Engineer: A loop tryptophan stands out at this site on the NHR domain of the mouse E3 ubiquitin-protein ligase NEURL1.

The target sequence is: TPLLFHPHTKGSQILMDLSHKAVKRQASFCNAITFSNRPVLIYEQVRLKITKKQCCWSGALRLGFTSKDPSRIHPDSLPKYACPDLVSQSGFWAKALPEEFANEGNIIAFWVDKKGRVFYRINESAAMLFFSGVRTVDPLWALVDVYGLTRGVQLLD

The starting 74-residue minibinder is: GKSGKKEKLRLRVDMVDKNGKKYVIRFRRIIFHFLSSEEKHEIKEKVLNLMERLADKYGLELKSLKVRFERVKQ

Backbone model:
Amino acid sequence: TPLLFHPHTKGSQILMDLSHKAVKRQASFCNAITFSNRPVLIYEQVRLKITKKQCCWSGALRLGFTSKDPSRIHPDSLPKYACPDLVSQSGFWAKALPEEFANEGNIIAFWVDKKGRVFYRINESAAMLFFSGVRTVDPLWALVDVYGLTRGVQLLD
Amino acid sequence: GKSGKKEKLRLRVDMVDKNGKKYVIRFRRIIFHFLSSEEKHEIKEKVLNLMERLADKYGLELKSLKVRFERVKQ
């Protein structure tokens, strides 16, 4: 099954294309949490192209994982922000990408290893540790918060 | 360069609400050391999270929120 954005469980400001591969935040700087349509495998790289950046807000997209099946999450229950609101809940882990890496056209890859360490890569860079502590005993879905200066992203194969 | 850098930095927050009113916060703590990119990122994220919570608590609708390190005159 290809990795796409979850068609239903998404923040109220998310506008999604027909292929479910691209999302944009239509207004505001928040209310744009998204999830993958299926669980990801350990070491499976989630690859995103930054398609749109905007001014006037510090902080870029937040990336991470959840052990909570998005199909069982009511969209109306999603908070404004992945960090700190969503990550304060059990089963959600995410961190903001540094702003300097979130330029339009950049391709961000991120994944979790068997020990619960999350790594990321910018374009052709070496892998960098993002954060740790993800519990891997349950299936994990990717989590992307199209926050702040980041206004649009697209999943790549 | 890294051991010889003596600039003083202070964290600054600039906000504009929906009505165009501007707010500036300058944190008192002066940073005397060279900070790594990761350390700067972590500090900025903590301040962003704080500002987000405060805006929500006081019902402040922001159209602009910027957090940056600025040089302090020596």
């Amino acid at each position: 099954t290809p990795l796409l954005f979850h068609p239903h469980t998404k923040g109220s400001q998310i506008l999604m294309d027909l292929s479910h591969k691209a999302v944009k935040r239509q207004a505001s700087f928040c209310n744009a949490i998204t999830f993958s349509n299926r669980p990801v495998l350990i070491y499976e790289q989630v690859r995103l192209k930054i398609t749109k950046k905007q001014c006037c807000w510090s902080g870029a997209l937040r990336l991470g994982f959840t052990s909570k099946d998005p199909s069982r999450i009511h969209p109306d229950s999603l908070p404004k922000y992945a960090c700190p609101d969503l990550v304060s809940q059990s089963g959600f882990w995410a961190k903001a990408l540094p702003e300097e890496f979130a330029n339009e056209g950049n391709i961000i890859a991120f994944w979790v290893d068997k020990k619960g360490r999350v790594f990321y890569r910018i374009n052709e860079s070496a892998a960098m540790l993002f954060f740790s502590g993800v519990r891997t005993v349950d299936p994990l879905w990717a989590l992307v918060d199209v926050y702040g200066l980041t206004r649009g992203v697209q999943l790549l194969d | 360069g890294k051991s010889g850098k003596k600039e003083k930095l202070r964290l600054r927050v600039d906000m504009v609400d929906k009505n165009g009113k501007k707010y500036v916060i300058r944190f008192r703590r002066i940073i005397f050391h060279f900070l790594s990119s990761e350390e700067k990122h972590e500090i900025k994220e903590k301040v962003l999270n704080l500002m987000e919570r405060l805006a929500d608590k006081y019902g402040l609708e922001l159209k602009s929120l910027k957090v940056r390190f600025e040089r302090v005159k020596q």

How do they meet?

Analyst: The binder's third strand forms backbone hydrogen bonds with the target loop carrying Trp57, while its helix runs past target Tyr81, Arg62 and Ala96. All structures and binding effects here are computed, and only experiments could confirm them.

Engineer: Could His41Tyr in the binder boost its affinity?

Analyst: No, it is predicted to reduce binding, so histidine stays. From the helix, His41 hydrogen-bonds to the backbone of target Ala96 and rests against Ala96 and Pro98. Tyrosine keeps Pro98 and bonds to target Glu100, but loses Ala96, which may be the more valuable partner.

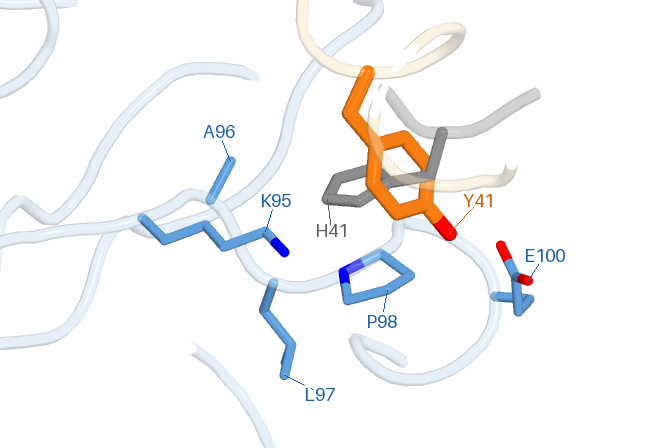
His41Tyr is shown with the old side chain in gray, the new in orange, and target residues including Ala96, Pro98 and Glu100 in blue. Throughout, dashed lines are the polar contacts of just the one model drawn; the description keeps to bonds found in a majority of the models.

Engineer: Suppose I introduce Leu62Phe. What happens to binding?

Analyst: Predicted binding increases slightly, making this the running best. Both side chains reach from a binder loop to target Trp57. The aromatic ring may fit the indole a little better in this design.

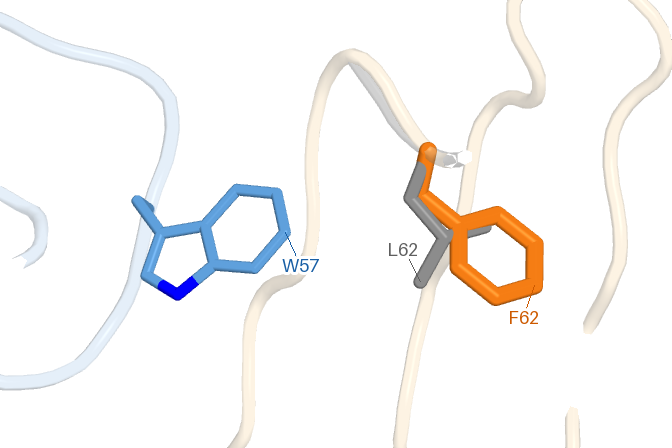
Leu62Phe is shown beside target Trp57.

Engineer: True or false: combining His41Met, Glu52Val, Lys66Trp and Val67Thr makes a weaker binder.

Analyst: True, it is predicted to be far weaker and is dropped. Methionine loses target Ala96, while valine in the helix cannot keep glutamate's salt bridge to target Arg62 or hydrogen bond to Tyr147. On the strand, tryptophan trades target Trp57 for Cys55, and threonine adds a hydrogen bond to target Ser58. The lost polar contacts may matter, but no substitution can be singled out.

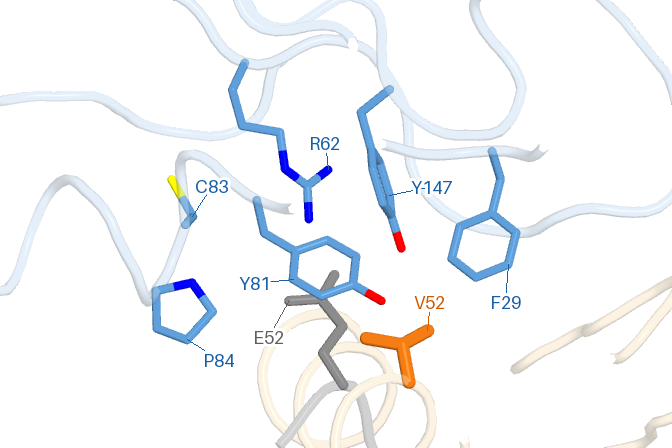
Glu52Val is shown with target Phe29, Arg62, Tyr81 and Tyr147.

Engineer: Should I expect Glu52His to boost binding?

Analyst: No, expect a decline, so the running best stands. Histidine keeps the contacts with target Tyr81 and Tyr147 and adds Phe29, but gives up the Arg62 salt bridge. Binder Phe62 also comes away from target Trp57. Either loss could contribute.

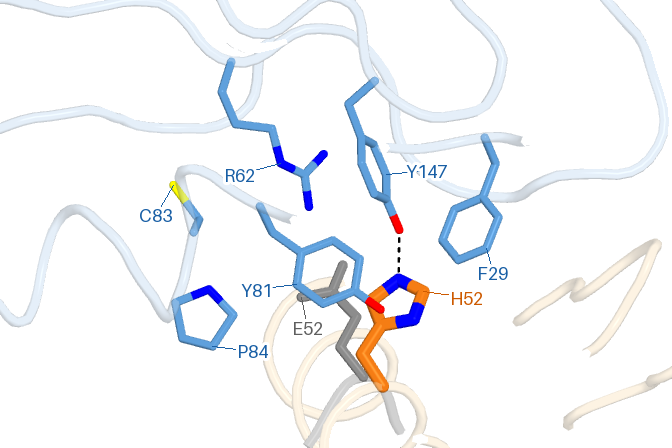
Glu52His is shown among target Phe29, Arg62, Tyr81 and Tyr147.

Engineer: Does the mutant with Leu48Trp, Asn49Tyr, Phe62Val and Val67His retain less affinity than the running best?

Analyst: Yes, far less in the prediction, and it is discarded. The old residues meet target Tyr147, Pro84, Trp57 and Ser58, respectively. The mutant cannot be placed reliably, so its contacts are unknown. Crowding by the larger side chains is only a guess.

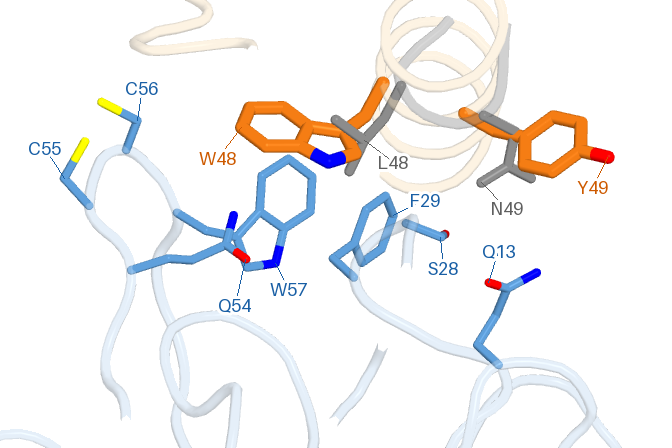
Leu48Trp and Asn49Tyr are shown with the old binder overlaid on the new pose, alongside target Phe29, Cys56 and Trp57.

Engineer: Would Glu45Gln be a step backward?

Analyst: Yes, modelled binding worsens, and glutamate stays. Both residues lean from the helix onto target Ala96, but neutral glutamine loses the salt bridge to target Arg62. Since their shapes are so similar, the charge is probably what counts.

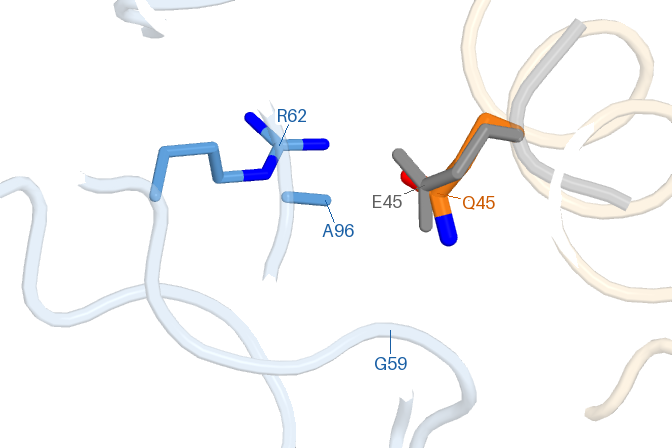
Glu45Gln is shown with target Gly59, Arg62 and Ala96.

Engineer: Could Asn49His strengthen binding?

Analyst: No, predicted binding stays about level, and the substitution is not kept. This helix asparagine touches target Pro84. Histidine does too, adding packing and a hydrogen bond to the backbone of target Cys83. Extra contacts need not bring a net gain, perhaps because polar groups must shed water to make them.

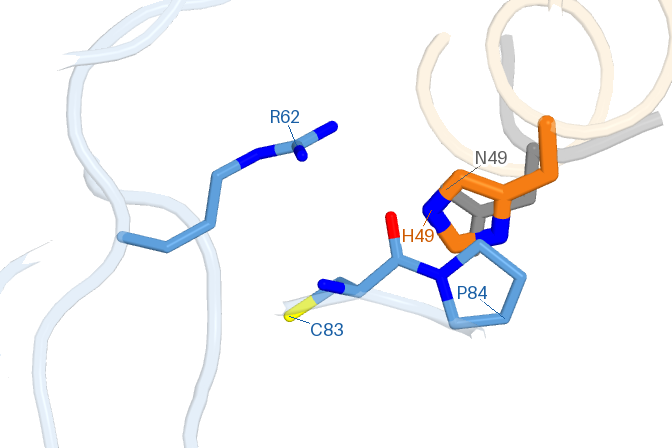
Asn49His is shown near target Arg62, Cys83 and Pro84.

Engineer: What happens if I introduce Lys63Asp?

Analyst: Computed binding stays put, as does the running best. Either residue at this strand position only grazes target Phe29, Cys56 and Trp57, which may be why reversing the charge matters so little.

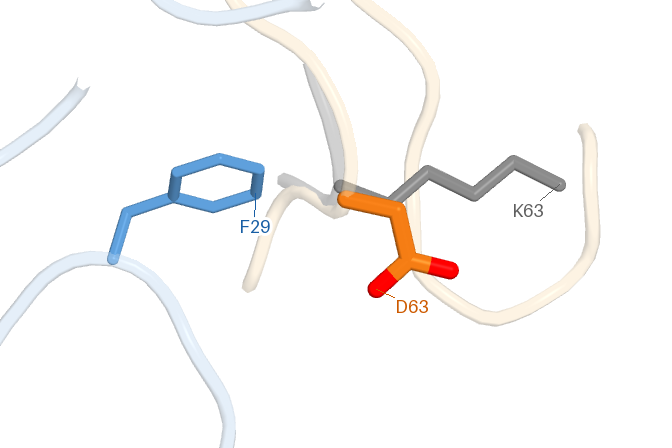
Lys63Asp is shown with target Phe29.

Engineer: True or false: Lys66Ile weakens the binder.

Analyst: False, it is predicted to be slightly stronger and becomes the running best. Both residues lie against target Cys56 and Trp57. Isoleucine is nonpolar and favors strands, so it may suit that surface or steady the binder's third strand.

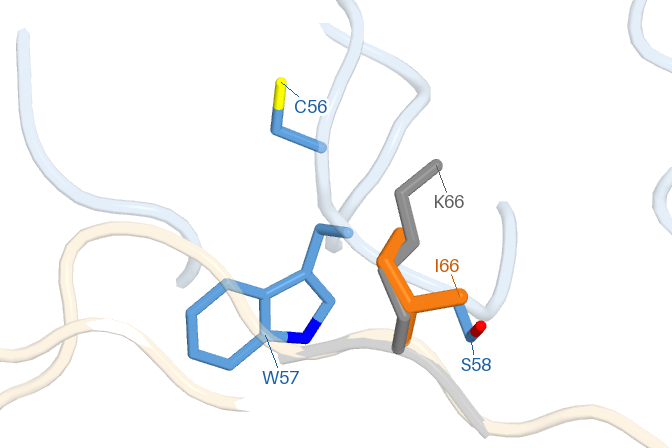
Lys66Ile is shown beside target Cys56, Trp57 and Ser58.

Engineer: Should I expect a boost from Glu42Trp, Glu45Leu and Glu52Val together?

Analyst: No, expect a steep decline, so none is kept. The new helix residues still touch target Lys95, Ala96 and Tyr81, but the salt bridges to target Lys95 and Arg62 vanish, along with the Tyr147 hydrogen bond. Binder His41 also loses target Ala96. Nonpolar contact seems a poor replacement for this polar network.

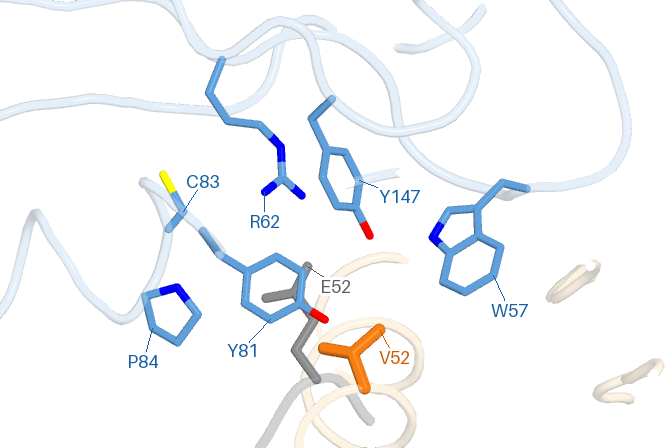
Glu52Val is shown with target Trp57, Arg62, Tyr81 and Tyr147.

Engineer: Does the mutant with Leu11Pro, Glu38Gln, Glu52His and Lys63Glu retain less affinity than the running best?

Analyst: No, it holds slightly more in the prediction, and all four carry forward. Histidine gives up the salt bridge to target Arg62 but hydrogen-bonds to target Tyr81 as well as Tyr147. Binder Pro11, in the first strand, has no lasting target contact, while binder Gln38 and Glu63 only brush the surface. Glu52His alone is unfavorable in the earlier design, so its effect may depend on its surroundings, or the other substitutions may offset it.

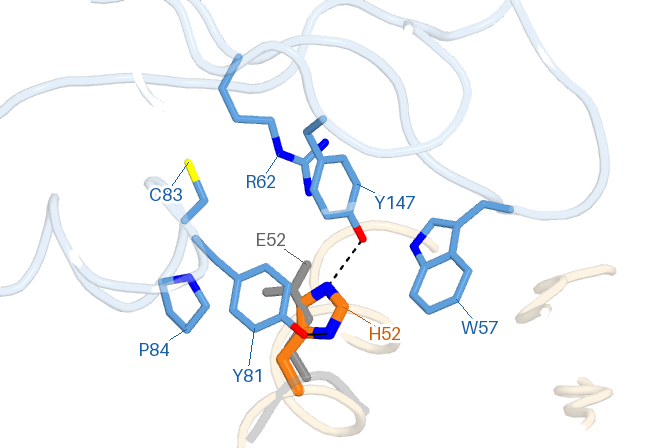
Glu52His is shown among target Arg62, Tyr81, Cys83 and Tyr147.

Engineer: Would Asp56Gln, Glu63Val, Ser64Leu and Leu65Ala together be a step backward?

Analyst: No, the prediction is more like standing still, and they are not adopted. Glutamine in the helix loses a salt bridge to target Lys80 but replaces a likely repulsion from target Asp85 with a hydrogen bond, possibly an even trade. The strand residues keep their contacts. Binder Ala65 still bonds to target Cys56 and Ser58, since those links use the backbone.

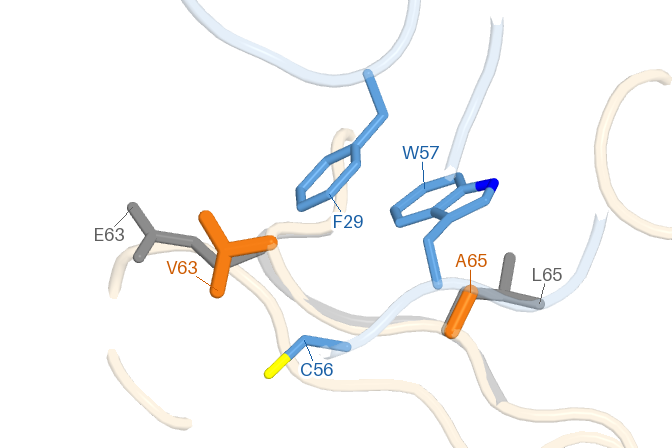
Leu65Ala and Glu63Val are shown with target Phe29, Cys56 and Trp57.

Engineer: Could His41Glu boost affinity?

Analyst: No, it is expected to reduce binding, so histidine remains. Glutamate touches target Pro98 but brings negative charge close to target Glu99. Like tyrosine and methionine, it loses target Ala96, which suggests that contact is histidine's advantage.

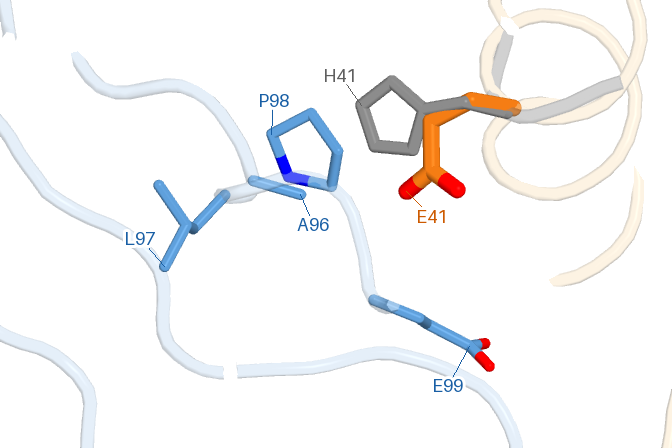
His41Glu is shown near target Ala96, Pro98 and Glu99.

Engineer: Suppose I introduce Lys5Glu, Ala55Val and Phe62Leu. What happens?

Analyst: Predicted binding increases, and this becomes the running best. Valine extends from the helix to target Phe29, where alanine has no steady contact. The restored leucine still meets target Trp57, and binder loop position 5 stays out of the interface. Binder Arg53 also gains a salt bridge to target Asp85, and binder Asp56 a hydrogen bond to target Tyr81. The new nonpolar contact is a plausible contributor, though it is not isolated.

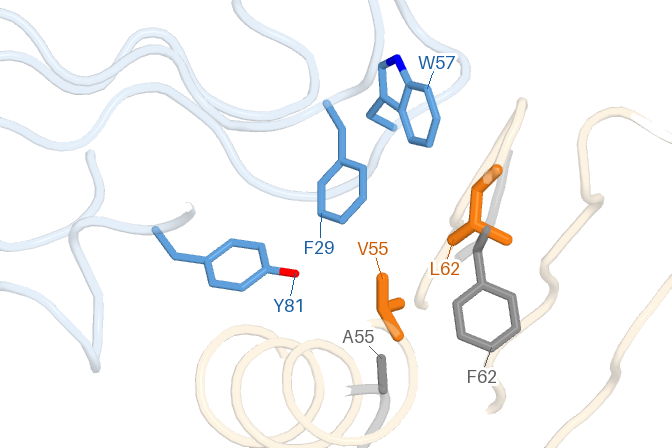
Phe62Leu and Ala55Val are shown with target Phe29, Trp57 and Tyr81.

Engineer: True or false: Asn49Asp, His52Gln, Val55Ala and Ile66Leu together weaken binding.

Analyst: True, modelled binding weakens, and the mutant is set aside. Aspartate, glutamine and leucine preserve their predecessors' contacts, but alanine loses target Phe29. The recently gained salt bridge to target Asp85 and hydrogen bond to Tyr81 go too. That supports a role for binder Val55 without proving it.

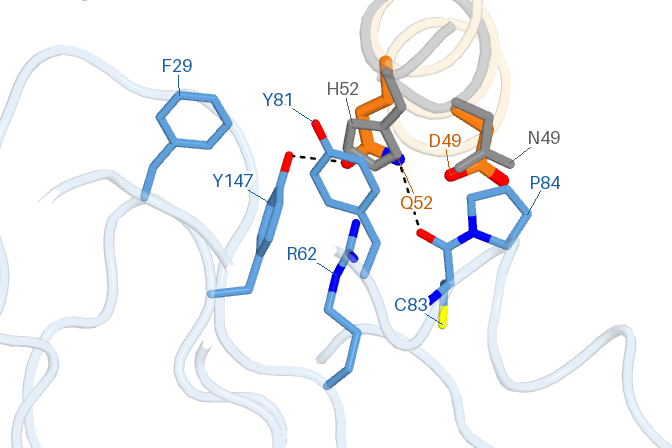
His52Gln and Asn49Asp are shown with target Tyr81, Cys83, Pro84 and Tyr147.

Engineer: Should I expect Asn49His, Glu63Lys and Ile66Arg to boost binding?

Analyst: No, expect a slight decline, leaving the running best unchanged. Histidine again adds target Cys83, and lysine gains a backbone hydrogen bond to target Trp57. Arginine keeps target Cys56 but loses isoleucine's packing against Trp57, which may outweigh those gains.

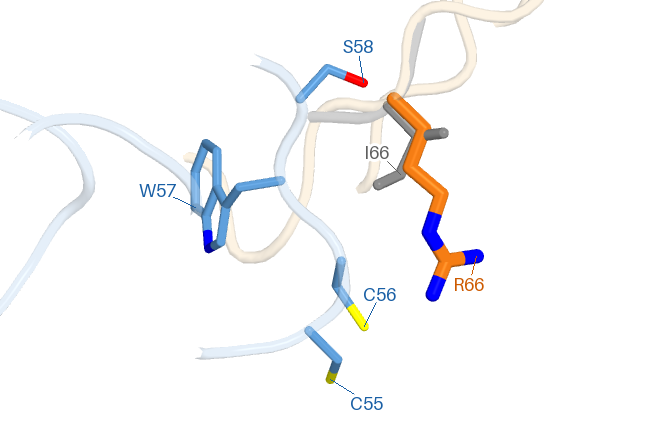
Ile66Arg is shown beside target Cys55, Cys56, Trp57 and Ser58.

Engineer: Does the Arg53Leu mutant retain less affinity than the running best?

Analyst: No, it is predicted to retain about the same, and arginine stays. Leucine at this helix position loses the salt bridge to target Asp85 and makes no lasting contact in its place. That bridge apparently contributes little.

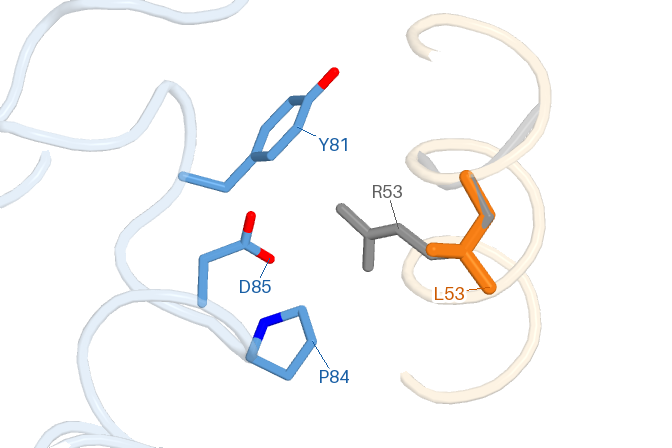
Arg53Leu is shown with target Tyr81, Pro84 and Asp85.

Engineer: Would combining Leu48Thr, Asn49Ile and Ile66Phe be a step backward?

Analyst: Yes, computed binding worsens greatly, and none is kept. Threonine still meets target Ser58, but isoleucine moves from target Pro84 to Tyr81 and Tyr147, and phenylalanine trades target Trp57 for Cys55. Binder His41 and Glu45 both lose target Ala96, suggesting that the combination shifts the helix.

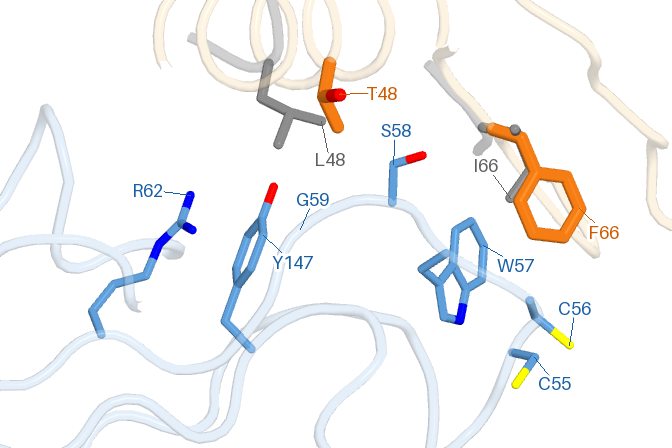
Ile66Phe and Leu48Thr are shown with target Cys55, Cys56, Trp57, Ser58 and Tyr147.

Engineer: Which design is best overall?

Analyst: The one carrying Lys5Glu, Leu11Pro, Glu38Gln, Glu52His, Ala55Val, Lys63Glu and Lys66Ile, with binder position 62 back at leucine. It is predicted to bind far better than the start, with a confidently modelled interface.

Its sequence is: GKSGEKEKLRPRVDMVDKNGKKYVIRFRRIIFHFLSSQEKHEIKEKVLNLMHRLVDKYGLELESLIVRFERVKQ

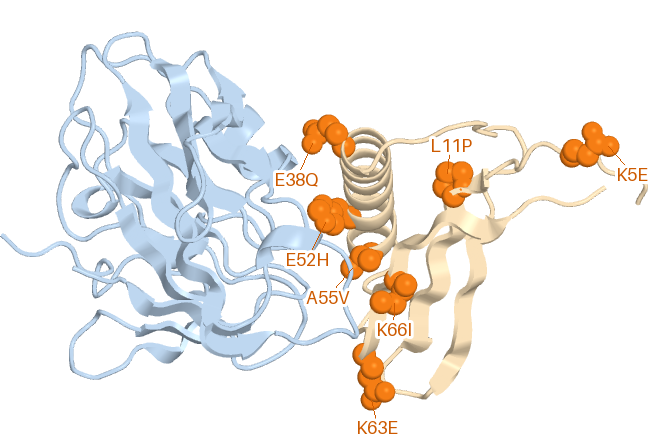
The final complex is shown with the target in pale blue, the binder in pale orange, and side chains that differ from the start as orange spheres.

Engineer: So what does this target want from a binder?

Analyst: The predictions favor a helix with specific polar anchors: histidine at 41 for the backbone of target Ala96, and a negative charge at 45 for target Arg62. Binder position 52 suits a hydrogen-bonding residue beside target Tyr81 and Tyr147, either glutamate or histidine depending on context.

They also favor nonpolar side chains near the target's aromatic loop residues: probably valine at binder position 55 against target Phe29, and leucine or phenylalanine at 62 and isoleucine at 66 against target Trp57. The backbone of binder positions 65 and 67 holds the strand to target Cys56 and Ser58. Binder positions 53 and 63 appear tolerant.

The changes they disfavor are replacing binder His41, neutralizing binder Glu45, and combinations that strip polar groups from the helix face or remodel positions 48 and 49 together.